# A minibinder interface on a Dictyobacteraceae oxidase-like protein

An arginine in one of the target's loops meets the binder's first helix, its second helix and its C-terminal tail. The target is a pyridoxamine 5'-phosphate oxidase N-terminal domain-containing protein from Dictyobacteraceae, and the binder is a 65-residue miniprotein. All structures and outcomes here are computed predictions, untested at the bench.

Target sequence: MPTFSTMFQSLLAAEYLNLTTFRKDGRAVPTPVWFAEANGVLYVETGKEYGKVKRIRHTARVTLAPCTVRGKVTGPLFSGEARLVTTTAEVFVAKGAMQRKYGWKRSLYYFASELFAIFSRKASDDFAYLAIHPSLSQQE

Starting binder: SEEEAEEEAFRRLVEGYRRFMRALRRVVREGEGLDELLREAEAFIRAMRAFKRLAPAVSGSDPDD

The predicted pose of the binder on its target:
């Protein structure tokens, strides 16, 4: 049986995270996301007004699994708690972790996205960061 | 595979960036070619939108939006 540390390292090696958040009535909402780890915390970059941000405000409990780009789970589930990042210092930590993991792919996508916003006269997306603290003891 | 499609869409985005930057440098250095720059900008944006459709983790889509 693989250890929790081995399974967790396998999660950190994945390109995408299936982040499951919960509605007030308890129904699960899985979404695939980019994520990056720093100092034992997983960071997720998302739209400030997206449903997952709203759901985390009522229910901090989340589940985590590695997944494909479209969200197909590829490994074991983990439990955790999510919170919004509110300080500039932690935003810098999250941005740095995301840039180290995704690098030029992330930079190129955002450059193209800003160009699109200019030509379409639409505002650029405002981003929020989620900080996810995984459960250190295996629950399942 | 979806990974292959995502990789191809990303390669097209990289190529779009290269063409756009070449056109931009021509305008900056030679003072002409604005129509080509605008065409390359549109093509680059189309490539970004194609990549976004194939990579929902990047777009951050959410069923409650």

Each mutant is made from, and compared with, the current lead, which at first is the starting binder. Residues belong to the binder unless identified as the target's.

## The middle of the tail

The swap p.Gly60Val likely makes the design a looser binder than the current lead. The backbone of Gly60 hydrogen-bonds to target Lys52, whereas the valine mutant cannot be placed reliably. A branched side chain may hinder a bend that glycine allows, though the uncertain structure cannot confirm this. Glycine stays.

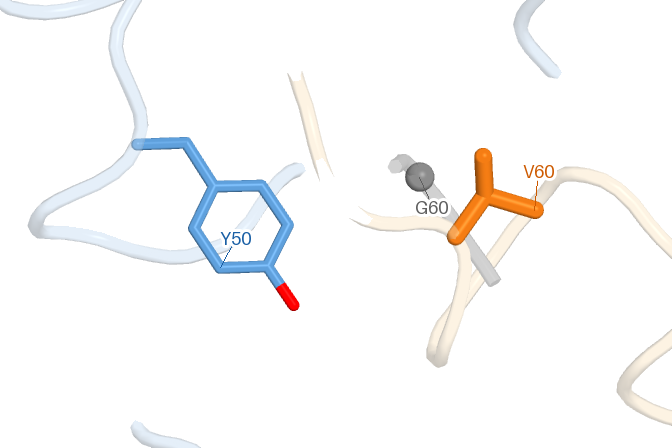
Close-up of p.Gly60Val near target Tyr50, with the mutant laid onto the earlier pose, the old residue gray, the new one orange and the target blue. Throughout, dashed lines are the polar contacts of just the one model drawn; a bond that most other predictions lack is treated as absent in the text.

Bearing p.Asp62Arg, the binder is predicted to hold the target with much the same strength. Asp62 rests against target Gly51, hydrogen-bonds to the backbone of target Lys52 and forms salt bridges with target Lys52 and Arg55. Reversing that charge looks costly, and the mutant has no trustworthy pose to explain why it is tolerated. The swap is not kept.

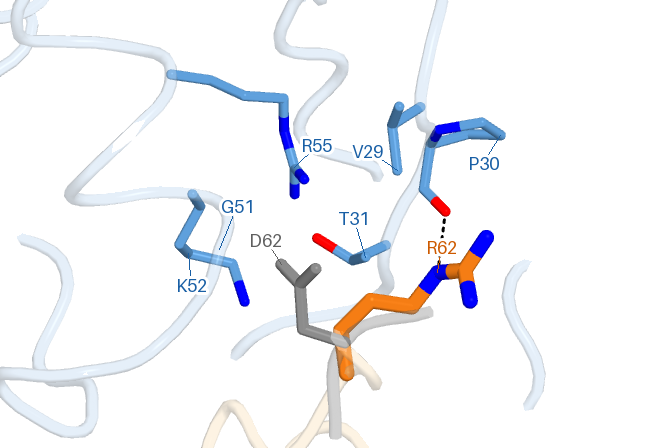
The p.Asp62Arg swap among target residues including Gly51, Lys52 and Arg55.

## The start of helix 1

Predicted affinity for the p.Glu2Leu mutant stays about the same. Leucine lies against target Arg70 as glutamate does, suggesting that this contact needs no negative charge. Elsewhere, Arg53 loses its backbone hydrogen bond to target Arg70, and Pro56 leaves target Val69. The current lead keeps Glu2.

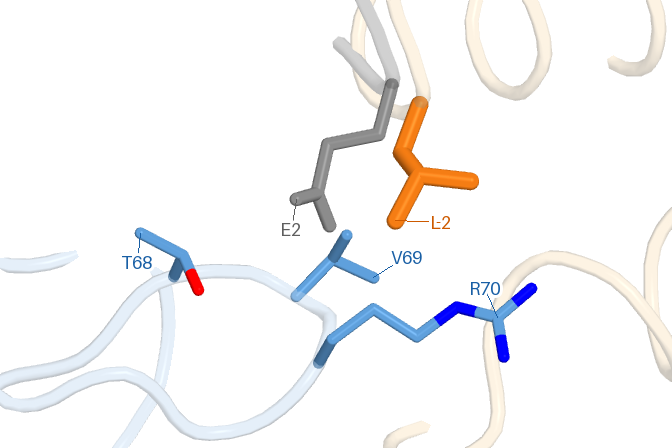
The p.Glu2Leu swap beside target Thr68, Val69 and Arg70.

The swap p.Glu6Val likely leaves binding neither tighter nor looser. A salt bridge with target Lys105 gives way to a nonpolar contact with target Val69, which also gains a backbone hydrogen bond with Ala57. Meanwhile Phe44 loses target Leu108 and Phe51 loses target Lys105. Gains and losses may cancel, and Glu6 remains.

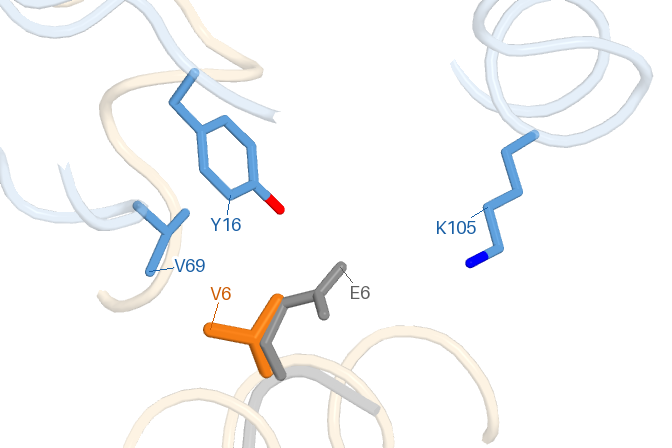
The p.Glu6Val swap with target Tyr16, Val69 and Lys105.

## The hydrophobic face of helix 2

With p.Phe44Glu, the binder is expected to bind about as strongly as before. Phe44 sits against Leu108, Phe111, Ala112 and Leu115 on a target helix, and glutamate retains only target Phe111 and Leu115. An acid is an odd fit for this greasy surface, but a new backbone hydrogen bond between Ala57 and target Val69 may compensate. Phe44 is retained.

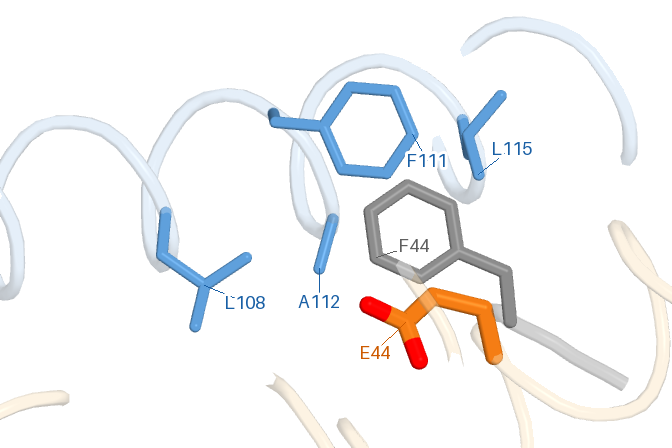
The p.Phe44Glu swap facing target Leu108, Phe111, Ala112 and Leu115.

## The tip of the tail

Computed affinity for p.Asp65Glu is essentially unchanged. The longer acid still leans on target Tyr50 but lacks aspartate's hydrogen bond to the backbone of target Gly51. That bond, at the very end of the chain, seems to matter little. The current lead stands.

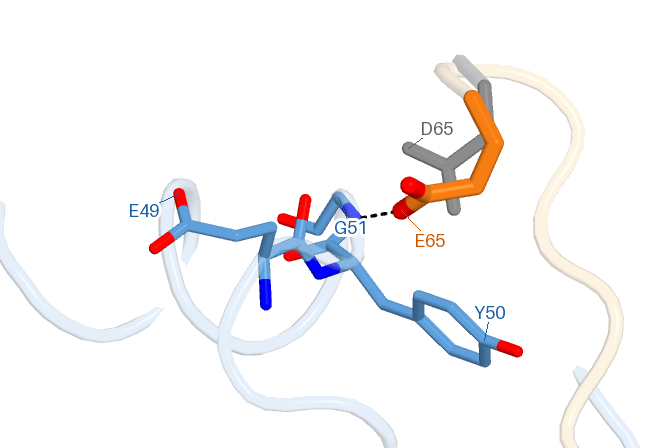
The p.Asp65Glu swap beside target Glu49, Tyr50 and Gly51.

The swap p.Asp65Leu likely makes the binder neither tighter nor looser. Leucine gives up the hydrogen bond and the contact with target Tyr50, merely grazing target Gly51, while Val14 loses target Leu108. The terminal residue appears to contribute little through either charge or shape, and Asp65 stays.

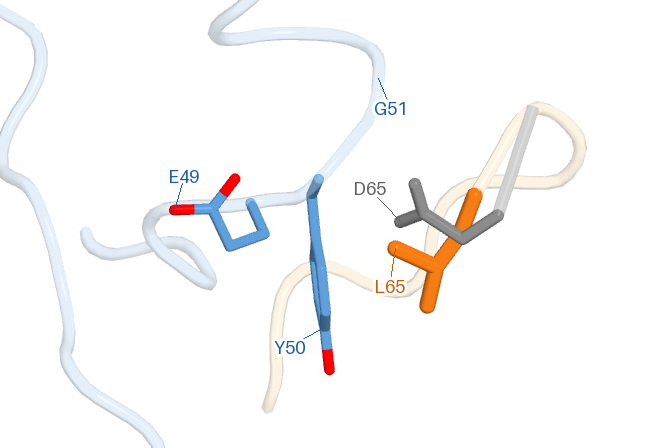
The p.Asp65Leu swap with target Glu49, Tyr50 and Gly51.

## The helices against the target helix

Bearing p.Phe10Trp, the binder is predicted to bind far more strongly. Phe10 touches target Lys105 and Leu108; tryptophan keeps these and also reaches target Trp34 and Trp104. The larger indole plausibly fills an aromatic space between the target's loop and helix that phenylalanine cannot span. Glu6 trades its salt bridge with target Lys105 for contact with target Tyr16, and Ala57 gains a backbone hydrogen bond with target Val69. That bond also appears in neutral mutants, so the new aromatic packing is the likelier cause. This mutant becomes the current lead.

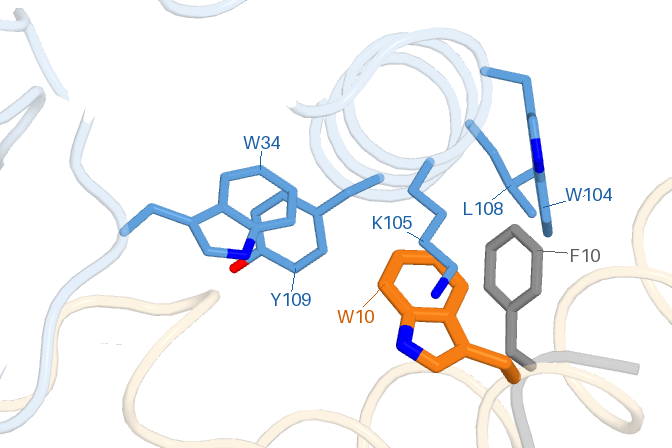
The p.Phe10Trp swap among target Trp34, Trp104, Lys105, Leu108 and Tyr109.

Predicted affinity for p.Lys52Phe falls sharply. The binder's Lys52 only brushes target Tyr109 and Phe116. Phenylalanine settles against target Tyr109, but Phe51 loses that same tyrosine and Met48 loses target Phe116. The new ring may displace neighbours that already cover this patch well. Lysine stays.

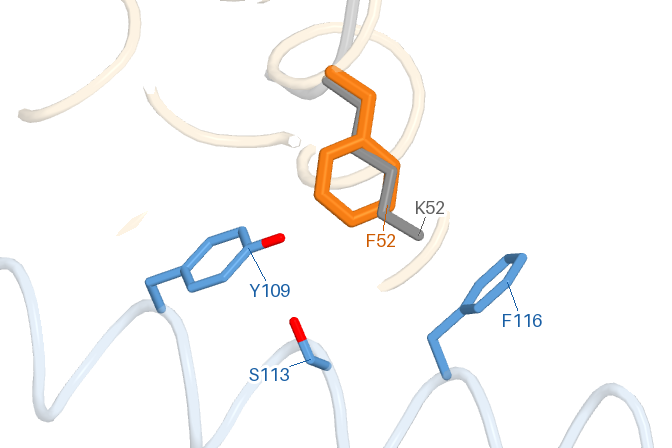
The p.Lys52Phe swap facing target Tyr109, Ser113 and Phe116.

The swap p.Phe44Tyr likely gives a much looser binder. The ring keeps target Phe111, Ala112 and Leu115 and adds a hydrogen bond to the backbone of target Leu108, while Met48 loses target Ser113 and Pro56 loses target Val69. Polarity alone is a weak explanation, since glutamate is tolerated here in the starting binder. A hydroxyl on a rigid ring may instead nudge the helix out of place. The swap is dropped.

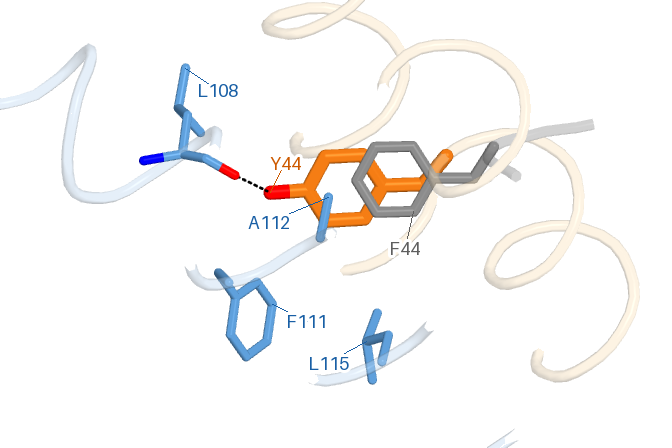
The p.Phe44Tyr swap against target Leu108, Phe111, Ala112 and Leu115.

With p.Leu13Ile, the binder is expected to bind less strongly. In the current lead, Leu13 contacts target Leu108 and Ala112. Isoleucine reaches only target Leu108, which Trp10 no longer touches. Branching nearer the backbone probably shortens the reach and disturbs the neighbouring tryptophan, and leucine is retained.

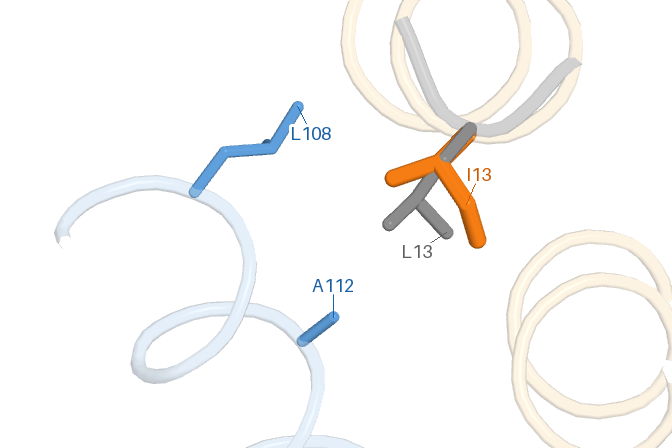
The p.Leu13Ile swap beside target Leu108 and Ala112.

## The end of helix 2 and the adjoining tail

Modelled affinity for p.Ala57Met drops steeply. Ala57 nestles among target Tyr16, Pro32, Val33 and Val69, with main-chain hydrogen bonds to target Trp34 and Val69. Methionine keeps the nonpolar contacts but loses those bonds, and Pro56 comes away from target Pro32, Val69 and Arg70. The extra bulk seems to lift the backbone off the target. Alanine stays.

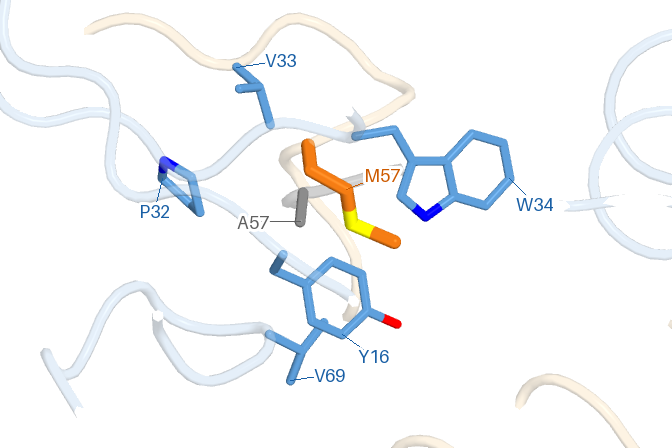
The p.Ala57Met swap among target Tyr16, Pro32, Val33, Trp34 and Val69.

The swap p.Pro56Leu likely makes a tighter binder. Proline lies against target Pro32, Val69 and Arg70. Leucine keeps the contact with target Arg70 and forms a main-chain hydrogen bond with target Val69, while Ile45 picks up target Leu115. Proline has no amide hydrogen to donate, so the benefit may owe more to the backbone than to leucine's side chain. This mutant, which also carries Trp10, becomes the current lead.

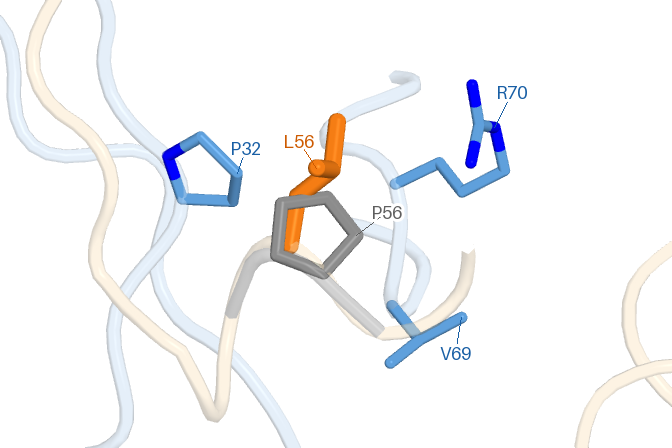
The p.Pro56Leu swap with target Pro32, Val69 and Arg70.

Bearing p.Leu54Ala, the binder is predicted to bind far less strongly. The backbone of Leu54 hydrogen-bonds to target Arg70, whereas alanine only skims target Val69 and Arg70. Helix 1 changes too: Glu2 loses its hydrogen bond to target Arg70, Glu6 returns from target Tyr16 to target Lys105, and Trp10 loses target Trp34. Leucine may brace this corner of the binder, and it is retained.

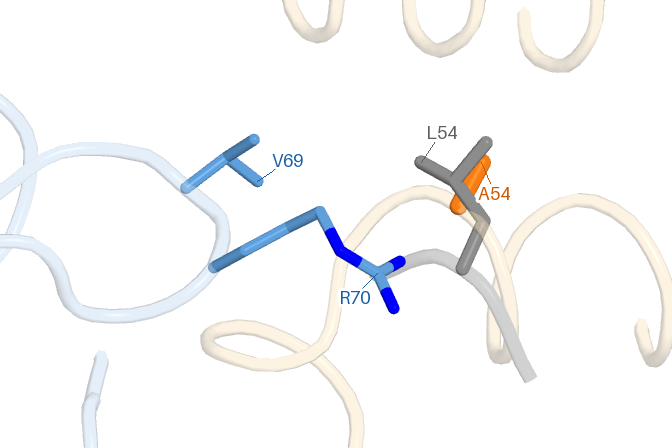
The p.Leu54Ala swap beside target Val69 and Arg70.

Predicted affinity for p.Ser61Lys stays about level. Serine and lysine alike make only glancing contact with target Thr31 and Lys52, so the added length and charge presumably have little to act on. Ser61 remains.

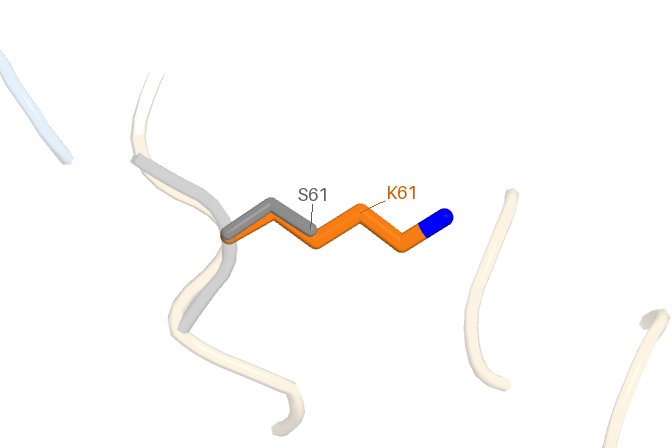
The p.Ser61Lys swap, with no target residue near enough to be drawn.

The swap p.Arg53His likely loosens binding. Arg53 hydrogen-bonds to target Arg70 through its backbone; histidine also bonds to that residue and presses against target Val69 and Arg70. Farther away, Trp10 loses target Leu108 and Phe51 loses target Tyr109, although Leu13, Leu38 and Phe44 gain contacts. The closer local fit may come at the cost of how the helices sit. The swap is not kept.

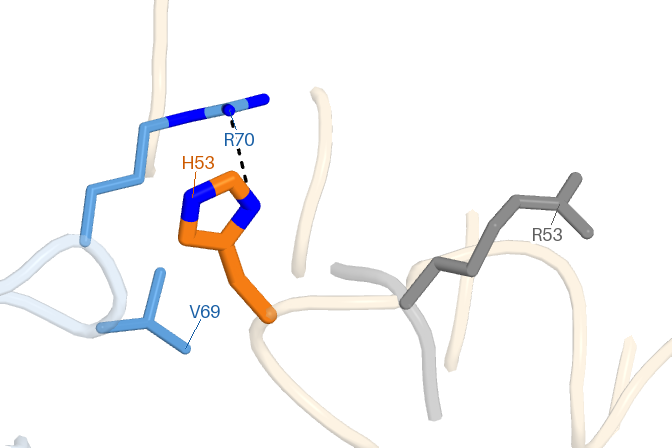
The p.Arg53His swap beside target Val69 and Arg70, with the old binder laid onto the new pose.

## The interface as a whole

The best design overall is p.Phe10Trp/p.Pro56Leu. It is predicted to bind far better than the starting binder, and its interface is modelled with confidence.

Final binder: SEEEAEEEAWRRLVEGYRRFMRALRRVVREGEGLDELLREAEAFIRAMRAFKRLALAVSGSDPDD

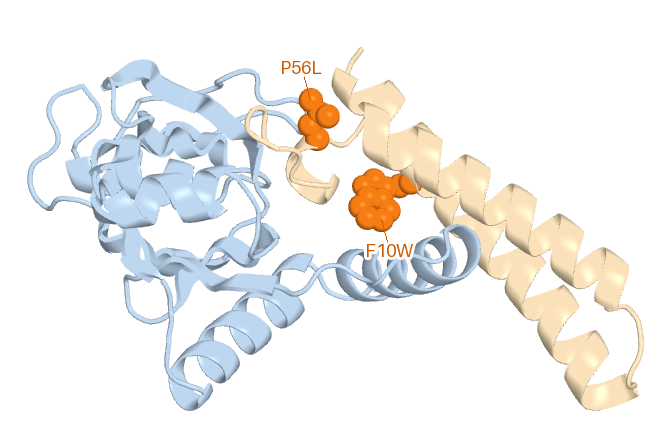
The whole final complex, with the target pale blue, the binder pale orange and the side chains from p.Phe10Trp/p.Pro56Leu as orange spheres.

The predictions favor a broad hydrophobic face against the target helix from Trp104 to Phe119. Tryptophan suits position 10, where it bridges target Trp34 and Trp104, with leucine at 13 and phenylalanine rather than tyrosine at 44. Tyr17, Phe20, Ile45, Met48 and Phe51 extend this face, though no swap probes them.

At the target's loops, the predictions favor close backbone contact: Arg53 and Leu54 beside target Arg70, a residue with a free amide such as leucine at 56, and a small alanine at 57 to pair with target Trp34 and Val69. Glycine is preferred to valine at 60. The acidic tail meets target Arg23, Lys52 and Arg55, yet positions 61, 62 and 65 tolerate the swaps tried, as do 2 and 6 in the starting binder.

The predictions argue against bulk at 57, an aromatic ring at 52, histidine at 53, trimming Leu54, and branching near the backbone at 13 or 60. A new local contact appears to be a poor trade when it unseats packing or backbone hydrogen bonds that matter more.